# Antibody variants against a bacterial DUF2188 domain-containing protein

Target sequence: MSKNIHITPREKGWAVKIEGNQKASKVLPTQQEAIEAGRQKAKDNHSELLIHSKDGKINRRDSFGNDNFPPRG

Starting Fv, with heavy and light chains each numbered sequentially: VH: QVQLVQSGAEVKKPGASVKVSCKASGYTFTSNFIHWVRQAPGQGLEWMGYINPADGETKYNEKFRGKATMTSDTSASTAYMELSSLRSDDTAVYYCARSTDDSDAYAYWGQGTTVTVSS VL: DIVMTQSPSTLSASVGDRVTITCKASQDIFTSLAWYQQKPGKAPKLLISDASTLESGVPSRFSGSGSGTEFTLTISSLQPDDFATYFCQQTLILPSTFGQGTKLEIK

Modelled complex:
């Protein structure tokens, strides 16, 4: 199973987290920067990118696998 | 070195208000949120909310909405929390806290301010 | 709100014992969990951030592990200075929430 990528909020910046890893891959100043970095990792993993809102809830999901249904929020 | 120094203990009657201060030093005051945490006697810790000193943004735990008002004075590097309409169950130690630079965990804590509400 | 449940509530142990304190989250918080130590009359002291990152100045006998919904704090060889109350905190979802605490007592 390919590892999904999460973009999670922090007080300072946004973390790019790979499912199953104990530590964030990196922390970036803006959500957009973290999304761009996470998108490449999700593409490389053929997995999904799960984007969390500032309150911590998942509000967007982008698929980069061979999955045939469209991403949902 | 980062320090948070809080105002002294307060004894208040029901219905009064109290304003607790938290003076920060050893870092750029506007670079981090100030969080407020309550600990009632013999109980655990409750997150009350935060203020971002850079722009005055606040976020409250719904439990304390209308009870607590969080403000800051950047020229004094000081955060404030005012508790209104005090009741006996507002008796607690109130802490201010600041996160680490690398996580949202609180590495720095004020010494605590005991607020006692009694008739 | 995310409920953080600690167990046990009270733990009696002797110097030299290995102790484990558990924290469970009511939903997935990934690794957004901190551990604190608190002694009577003092503010909490941060031990572990992000589930497993040992804070500077904290003795290496402390360690944290876990992800998702289950987390542990381990003290490998209990010292006299370690008798205190321990709290976990989730830092992902507002409002941030703490476990109710585990009091570690001398046997």
């Amino acid at each position: 199973m390919s590892k999904n990528i999460h973009i999670t909020p922090r007080e300072k910046g946004w973390a790019v987290k790979i499912e199953g890893n104990q530590k964030a891959s990196k922390v970036l100043p803006t959500q957009q920067e973290a999304i761009e970095a996470g998108r490449q990792k999700a593409k490389d993993n053929h997995s999904e990118l799960l984007i969390h809102s500032k309150d911590g809830k998942i509000n967007r999901r982008d698929s980069f696998g061979n999955d045939n249904f469209p991403p949902r929020g | 070195q980062v320090q948070l120094v809080q105002s002294g203990a307060e004894v208040k009657k029901p219905g009064a208000s109290v304003k607790v201060s938290c003076k920060a030093s050893g870092y750029t005051f506007t670079s981090n949120f100030i969080h407020w945490v309550r600990q009632a006697p013999g109980q655990g810790l409750e997150w009350m909310g935060y203020i971002n000193p850079a722009d005055g943004e606040t976020k409250y735990n719904e439990k304390f909405r209308g009870k607590a008002t969080m403000t800051s004075d950047t020229s004094a590097s000081t955060a404030y929390m005012e508790l209104s309409s005090l009741r006996s169950d507002d008796t607690a130690v109130y802490y201010c806290a600041r996160s680490t630079d690398d996580s949202d965990a609180y590495a720095y804590w004020g010494q605590g301010t005991t607020v006692t509400v009694s008739s | 709100d995310i409920v953080m449940t600690q167990s046990p509530s009270t733990l009696s142990a002797s110097v030299g014992d290995r102790v484990t304190i558990t924290c469970k989250a009511s939903q997935d918080i990934f690794t957004s969990l901190a551990w604190y130590q608190q002694k009577p009359g003092k503010a909490p002291k941060l031990l572990i951030s992000d589930a497993s990152t040992l804070e500077s100045g904290v003795p290496s006998r402390f360690s944290g592990s876990g992800s998702g919904t289950e987390f542990t704090l381990t003290i490998s060889s209990l010292q006299p200075d370690d008798f205190a109350t321990y709290f976990c905190q989730q830092t992902l979802i507002l409002p941030s929430t703490f476990g109710q605490g585990t009091k570690l007592e001398i046997k």

None of these binders was made or assayed, so every structure and binding effect is a prediction.

## Variant 1

Problem: The starting design is the first reference. How does light T53S, in CDR-L2, compare?

Solution: It ranks lower. Light Thr53 only grazes target Lys23, yet removing its methyl group leaves the binder without a reliable pose. So faint a contact does not explain the loss.

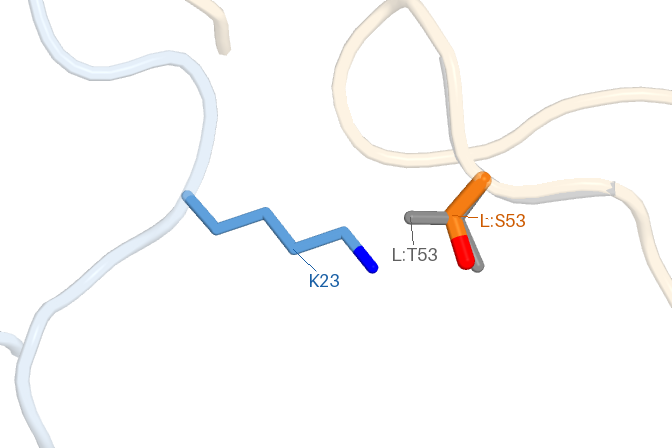
Light T53S near target Lys23, overlaid on the reference pose, with the old side chain gray, the new one orange and the target blue. Only one of the repeated predictions is pictured each time, with dashes for its possible hydrogen bonds; some don't hold up in repeat predictions, and the text doesn't count them.

## Variant 2

Problem: What follows from combining heavy F33R, light T31Y and light I93S?

Solution: The rank is about unchanged, and the reference stays. Heavy Arg33 rests against target Glu11 as phenylalanine did. Light Tyr31 gives up target Gln22 to lie against His6, Thr8 and Lys17, hydrogen bonding to Thr8. Light Ser93 loses the packing on target Gly56, and heavy Glu57 loses its salt bridge to target Lys54. Gains and losses may cancel.

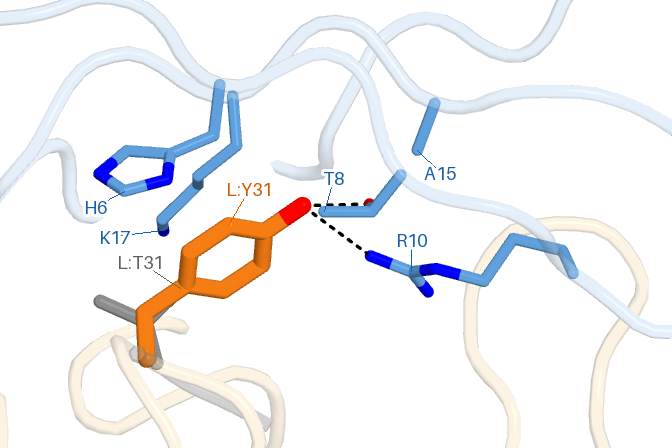
Light T31Y with target His6, Thr8 and Lys17, the old binder overlaid on the new pose.

## Variant 3

Problem: How does heavy S99H, in CDR-H3, fare?

Solution: It is predicted to weaken binding sharply. The small hydroxyl of heavy Ser99 hydrogen bonds to target Glu11, whereas the histidine variant cannot be placed with confidence. A ring is probably too bulky for this spot.

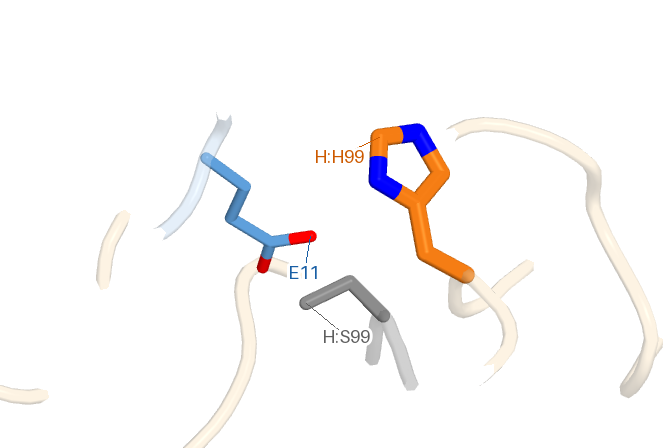
Heavy S99H beside target Glu11.

## Variant 4

Problem: What do heavy S31W, heavy D104R and light S32Q do together?

Solution: They rank worse. In the reference, heavy Ser31 skims target Lys12, heavy Asp104 lies against target Arg10 and Glu11, and light Ser32 hydrogen bonds to target Lys17. The variant has no dependable pose. Repulsion between the new arginine and target Arg10 is plausible, but no single swap can be blamed.

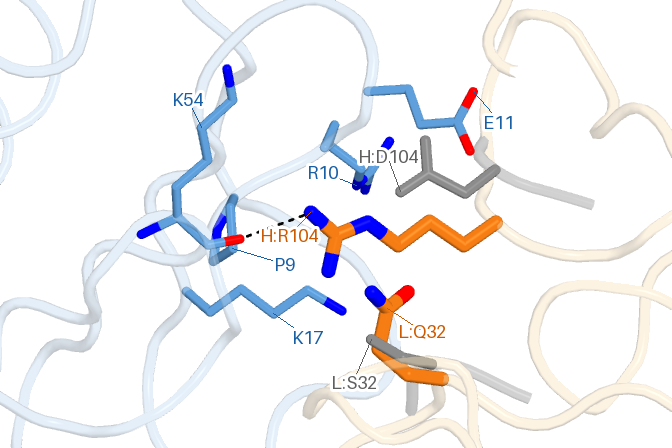
Heavy D104R and light S32Q with target Arg10, Glu11 and Lys17.

## Variant 5

Problem: Where does light S32D, in CDR-L1, rank?

Solution: It ranks higher and becomes the reference. The serine's hydrogen bond to target Lys17 turns into a salt bridge, and pairing opposite charges likely accounts for the gain. Nearby, light Thr31 and Ser52 pick up contacts with target Lys23.

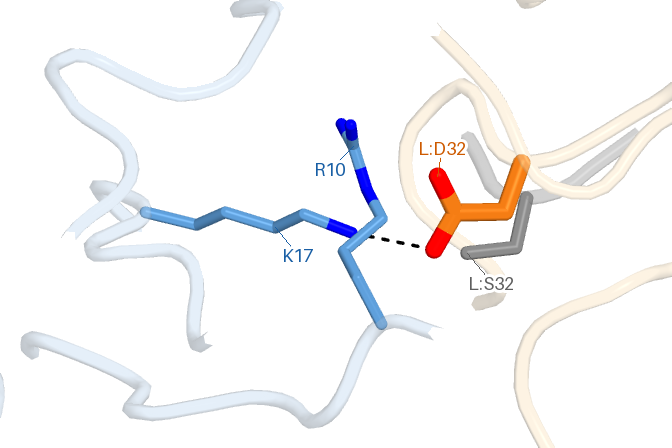
Light S32D with target Arg10 and Lys17.

## Variant 6

Problem: What is the effect of light D50W, in CDR-L2?

Solution: The result is a large predicted loss. Light Asp50 brushes target Lys23, while tryptophan presses against target Arg10 and Ala24. Heavy Asp104 gains a salt bridge to Arg10, but light Ser52 and Ser67 lose hydrogen bonds to target Lys23 and Asn21. A small acid seems to suit these basic surroundings better than a large neutral ring.

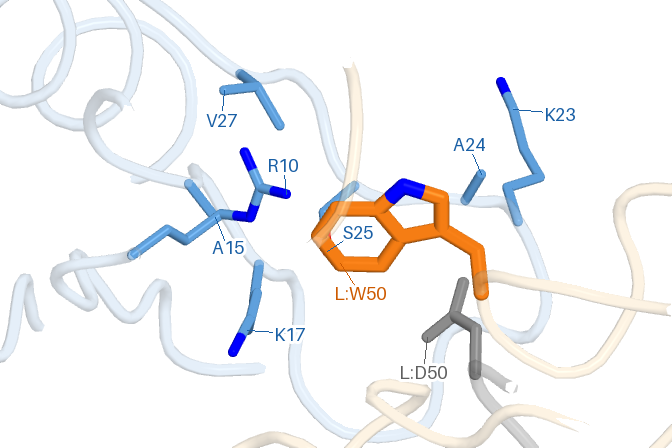
Light D50W among target Arg10, Lys23 and Ala24.

## Variant 7

Problem: How does heavy D104H, in CDR-H3, compare with the reference?

Solution: It is predicted to diminish binding. Histidine keeps the packing against target Arg10 and Glu11 and the hydrogen bond to the Glu11 backbone, and it removes a close pairing of like charges. However, light-chain contacts with target Lys23 and Asn21 disappear. A negative charge near Arg10 may be worth more than the repulsion from Glu11 costs.

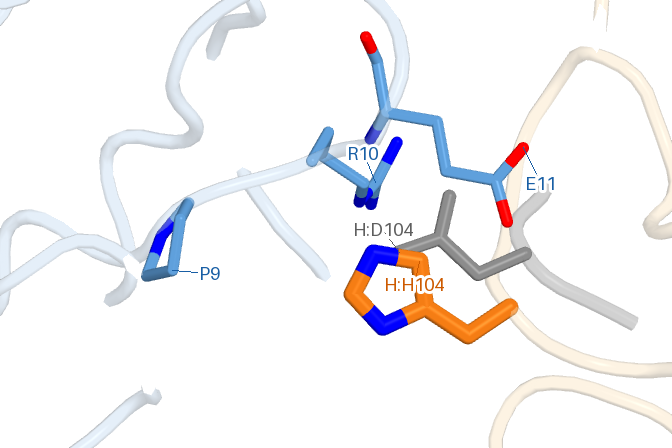
Heavy D104H with target Pro9, Arg10 and Glu11.

## Variant 8

Problem: What happens with heavy H35L, in CDR-H1?

Solution: This variant ranks far lower. Heavy His35 hydrogen bonds to target Glu11, which a leucine side chain cannot do, and no trustworthy pose emerges. The glutamate probably needs a polar partner here.

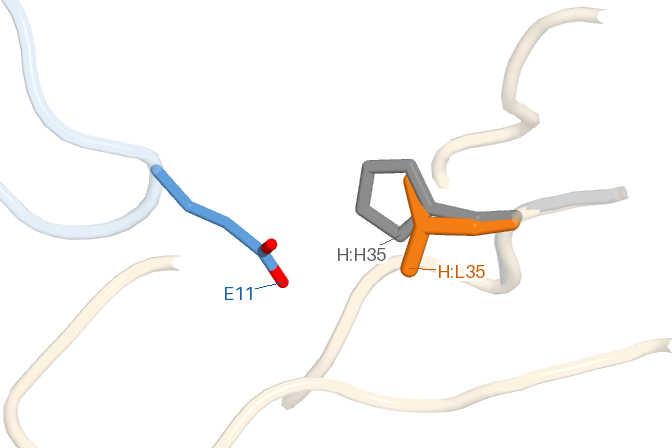
Heavy H35L by target Glu11, overlaid on the reference pose.

## Variant 9

Problem: Light F30Q puts an amide in place of a ring in CDR-L1. How does it rank?

Solution: It ranks worse. Light Phe30 lies against target His6 and Lys17. Glutamine hydrogen bonds to Lys17 but surrenders that packing, and contacts with target Lys23 and Glu11 are lost as others form with Gln22 and Glu11. The new polar bond apparently does not repay the missing nonpolar surface.

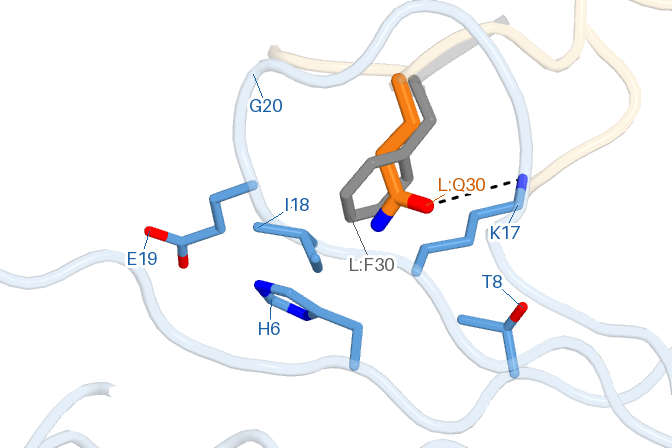
Light F30Q with target His6, Thr8 and Lys17.

## Variant 10

Problem: What does light F30I do at the same position?

Solution: It is predicted to boost binding and is carried forward. Isoleucine keeps the packing against target His6 and Lys17, and its compact, branched shape may fit better than the ring. The contacts alone do not explain the gain, since the light chain loses links to target Lys23 and light Asp28 comes near the like-charged target Glu19.

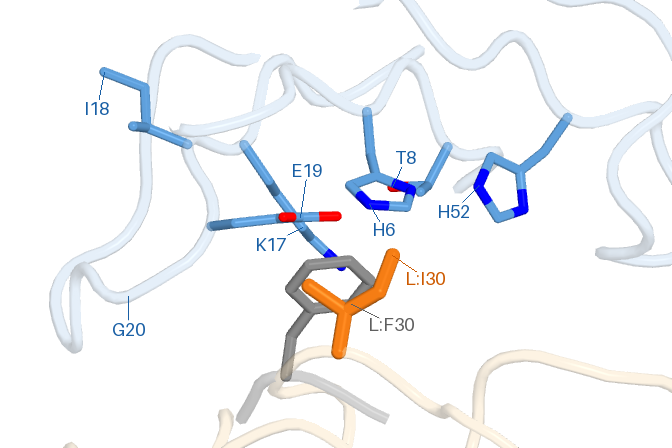
Light F30I with target His6, Lys17 and Glu19.

## Variant 11

Problem: How does heavy N32E, in CDR-H1, fare?

Solution: It ranks much worse. Heavy Asn32 has only glancing contact with target Glu11 and Lys12. Glutamate forms a salt bridge with Lys12 but also brings its charge close to Glu11. The pose shifts, costing heavy Phe33 its backbone hydrogen bond to Glu11 and light Ile30 its packing on target Lys17. Repulsion likely outweighs the new bridge.

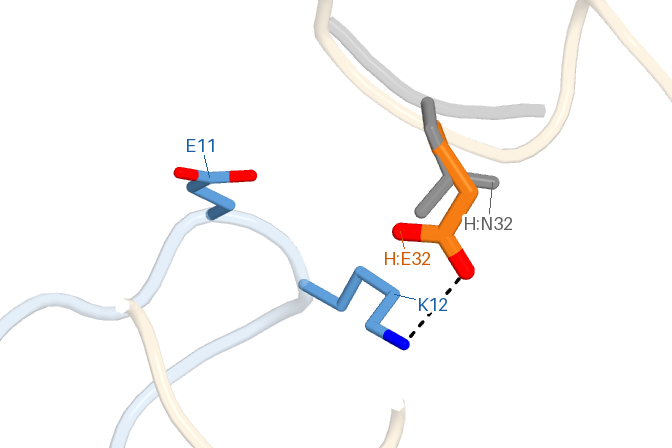
Heavy N32E with target Glu11 and Lys12.

## Variant 12

Problem: What does light T53S do in a reference that now carries light Ile30 and Asp32?

Solution: The rank holds roughly level, and the swap is not kept. Light Thr53 has no consistent target contact here, and serine just reaches target Lys23. The same swap ranked lower in the starting design, so its effect seems to depend on context.

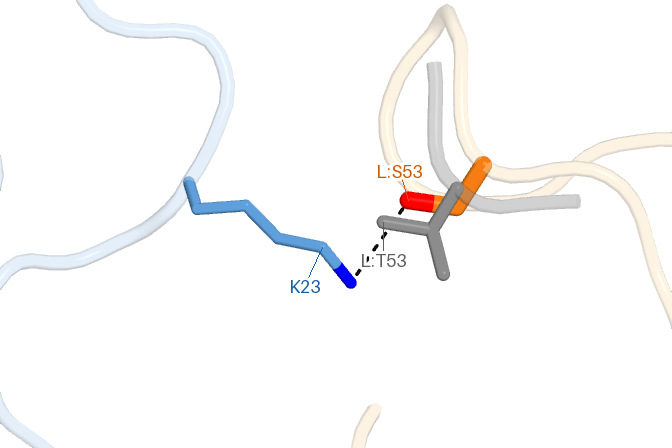
Light T53S near target Lys23.

## Variant 13

Problem: How does light T31Y, in CDR-L1, rank on its own?

Solution: It roughly ties with the reference, which stands. Light Thr31 grazes target Asn21, whereas tyrosine spreads across target Lys17, Asn21, Gln22 and Lys23 and hydrogen bonds to the backbone of Lys23 and Ala24. The extra contacts bring no clear predicted gain, perhaps because stripping water from polar surface has a cost.

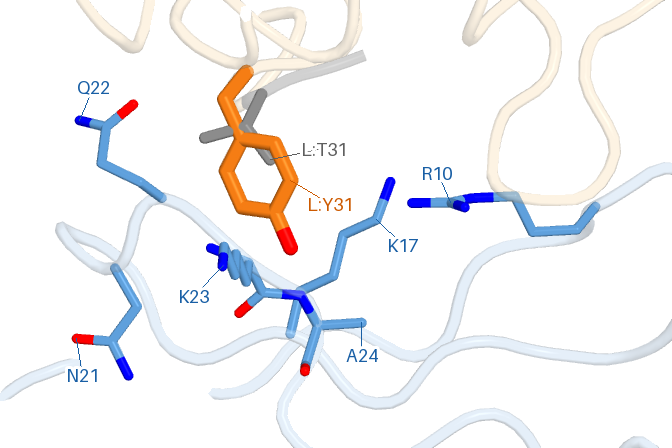
Light T31Y with target Lys17 and Asn21 through Ala24.

## Variant 14

Problem: What comes of light I30D in CDR-L1 with light I93Y and L94I in CDR-L3?

Solution: Together they are predicted to weaken binding greatly. In the reference, light Ile30 meets target His6 and Lys17, light Ile93 meets target Gly56 and Lys57, and light Leu94 shares a backbone hydrogen bond with target Asp55. The variant's pose is uncertain. Lost nonpolar packing or crowding in CDR-L3 could each contribute.

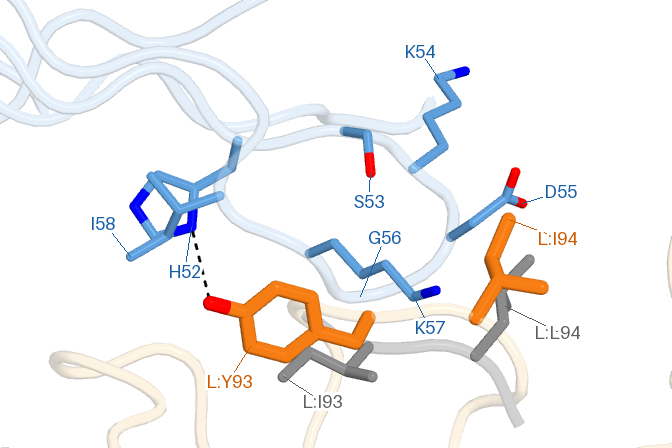
Light I93Y and L94I along target His52 through Ile58.

## Variant 15

Problem: Where do heavy D102Y, light D32Y and light I93G rank as a set?

Solution: They rank better and form the new reference. Light Tyr32 trades the salt bridge with target Lys17 for packing on target Thr8 and Arg10 and a hydrogen bond to Thr8. Heavy Tyr102 loses a backbone bond to Arg10, and light Gly93 only skims the target loop that isoleucine leaned on.

Elsewhere, the salt bridge to target Arg10 passes from light Asp50 to heavy Asp104. Light Thr31 and Gln27 gain hydrogen bonds to target Lys17 and Gly56, light Asp28 no longer sits close to target Glu19, and light Leu94 loses its backbone bond to target Asp55. No one swap can be credited.

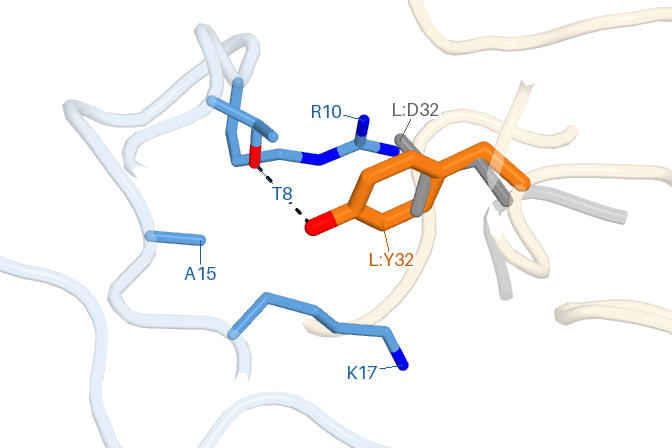
Light D32Y with target Thr8, Arg10 and Lys17.

## Variant 16

Problem: What is the effect of light L92D, in CDR-L3?

Solution: A large predicted loss follows. Light Leu92 nestles against target Thr8 and Gly56, and with aspartate no convincing pose remains. A short, charged side chain probably cannot replace that nonpolar packing.

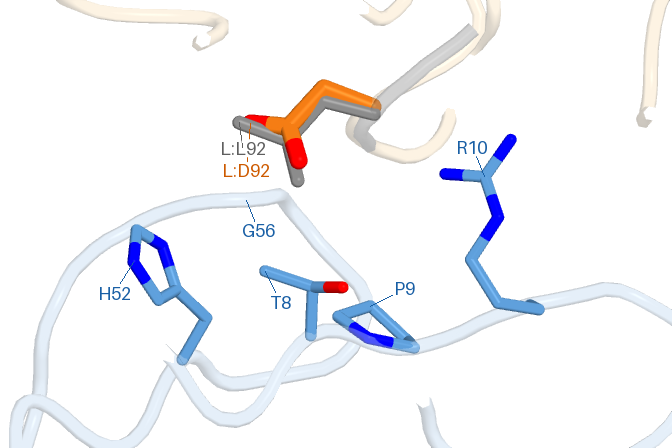
Light L92D with target Thr8 and Gly56, overlaid on the reference pose.

## Variant 17

Problem: How does light I30K compare with the reference?

Solution: It ranks far lower. Light Ile30 sits against target His6 and Lys17, while the lysine variant cannot be positioned reliably. Repulsion from Lys17 may contribute, though neutral glutamine also ranked lower here, suggesting a broader preference for nonpolar side chains.

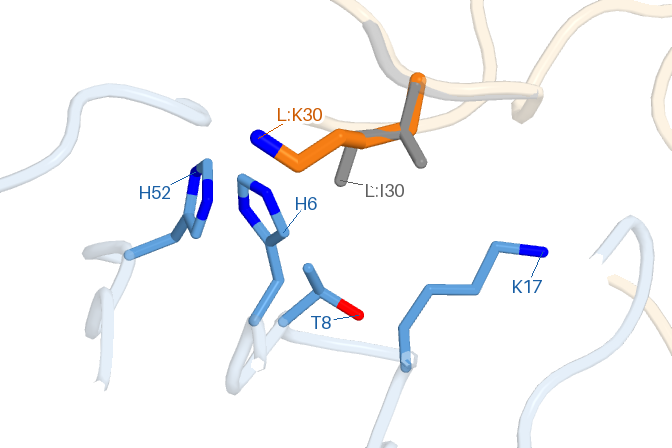
Light I30K with target His6 and Lys17, overlaid on the reference pose.

## Variant 18

Problem: What happens with light T91W, in CDR-L3?

Solution: The rank hardly moves, so the reference stays. Light Thr91 hydrogen bonds through its backbone to target Arg10, whereas tryptophan packs against that arginine. Heavy Tyr102 gains a backbone bond to Arg10, but light Tyr32 loses its packing there and heavy Asp101 loses its salt bridge to target Lys12. The exchange appears even.

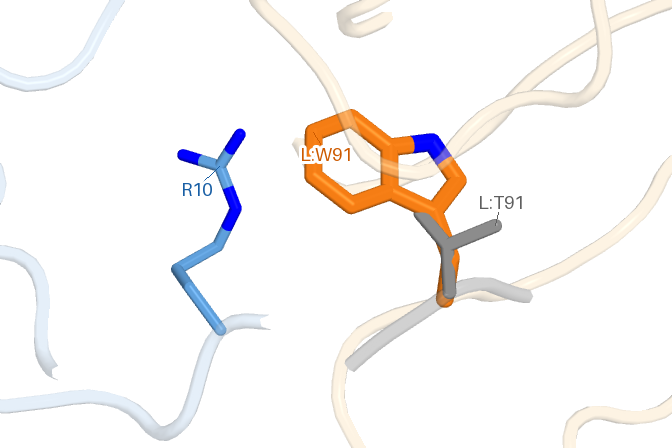
Light T91W beside target Arg10.

## What the target wants

Variant 15 is the best design overall and ranks far higher than the start, from which it differs by heavy D102Y and light F30I, S32Y and I93G.

Final sequence: VH: QVQLVQSGAEVKKPGASVKVSCKASGYTFTSNFIHWVRQAPGQGLEWMGYINPADGETKYNEKFRGKATMTSDTSASTAYMELSSLRSDDTAVYYCARSTDYSDAYAYWGQGTTVTVSS VL: DIVMTQSPSTLSASVGDRVTITCKASQDIITYLAWYQQKPGKAPKLLISDASTLESGVPSRFSGSGSGTEFTLTISSLQPDDFATYFCQQTLGLPSTFGQGTKLEIK

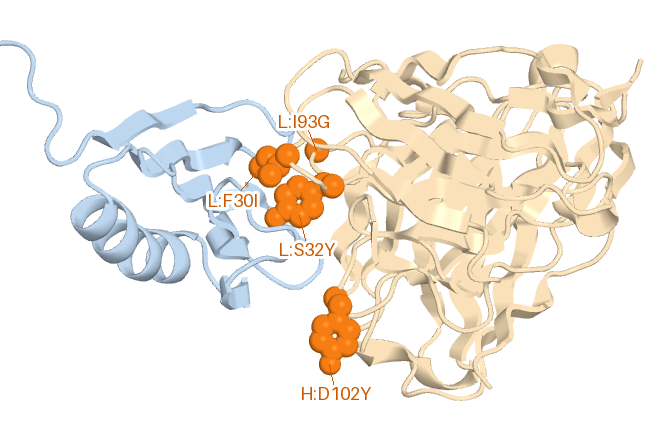
The final complex, with the target pale blue, the binder pale orange and side chains that differ from the start as orange spheres.

On the heavy chain, the predictions favor hydrogen-bonding partners for target Glu11: His35 and the small Ser99, with Phe33 packed alongside. Heavy Asp101 and Asp104 supply acids for target Lys12 and Arg10.

On the light chain, they favor nonpolar packing, with Ile30 against target His6 and Lys17 and Leu92 against target Thr8 and Gly56. Light position 32 can use aspartate to pair with target Lys17 or, with its two companion swaps, tyrosine to cover target Thr8 and Arg10.

The predictions argue against polar or charged side chains at light 30, an acid at light 92 or heavy 32, bulk at heavy 99 or light 50, and giving up heavy His35 or Asp104. They favor preserving these anchors over simply adding contacts with larger rings.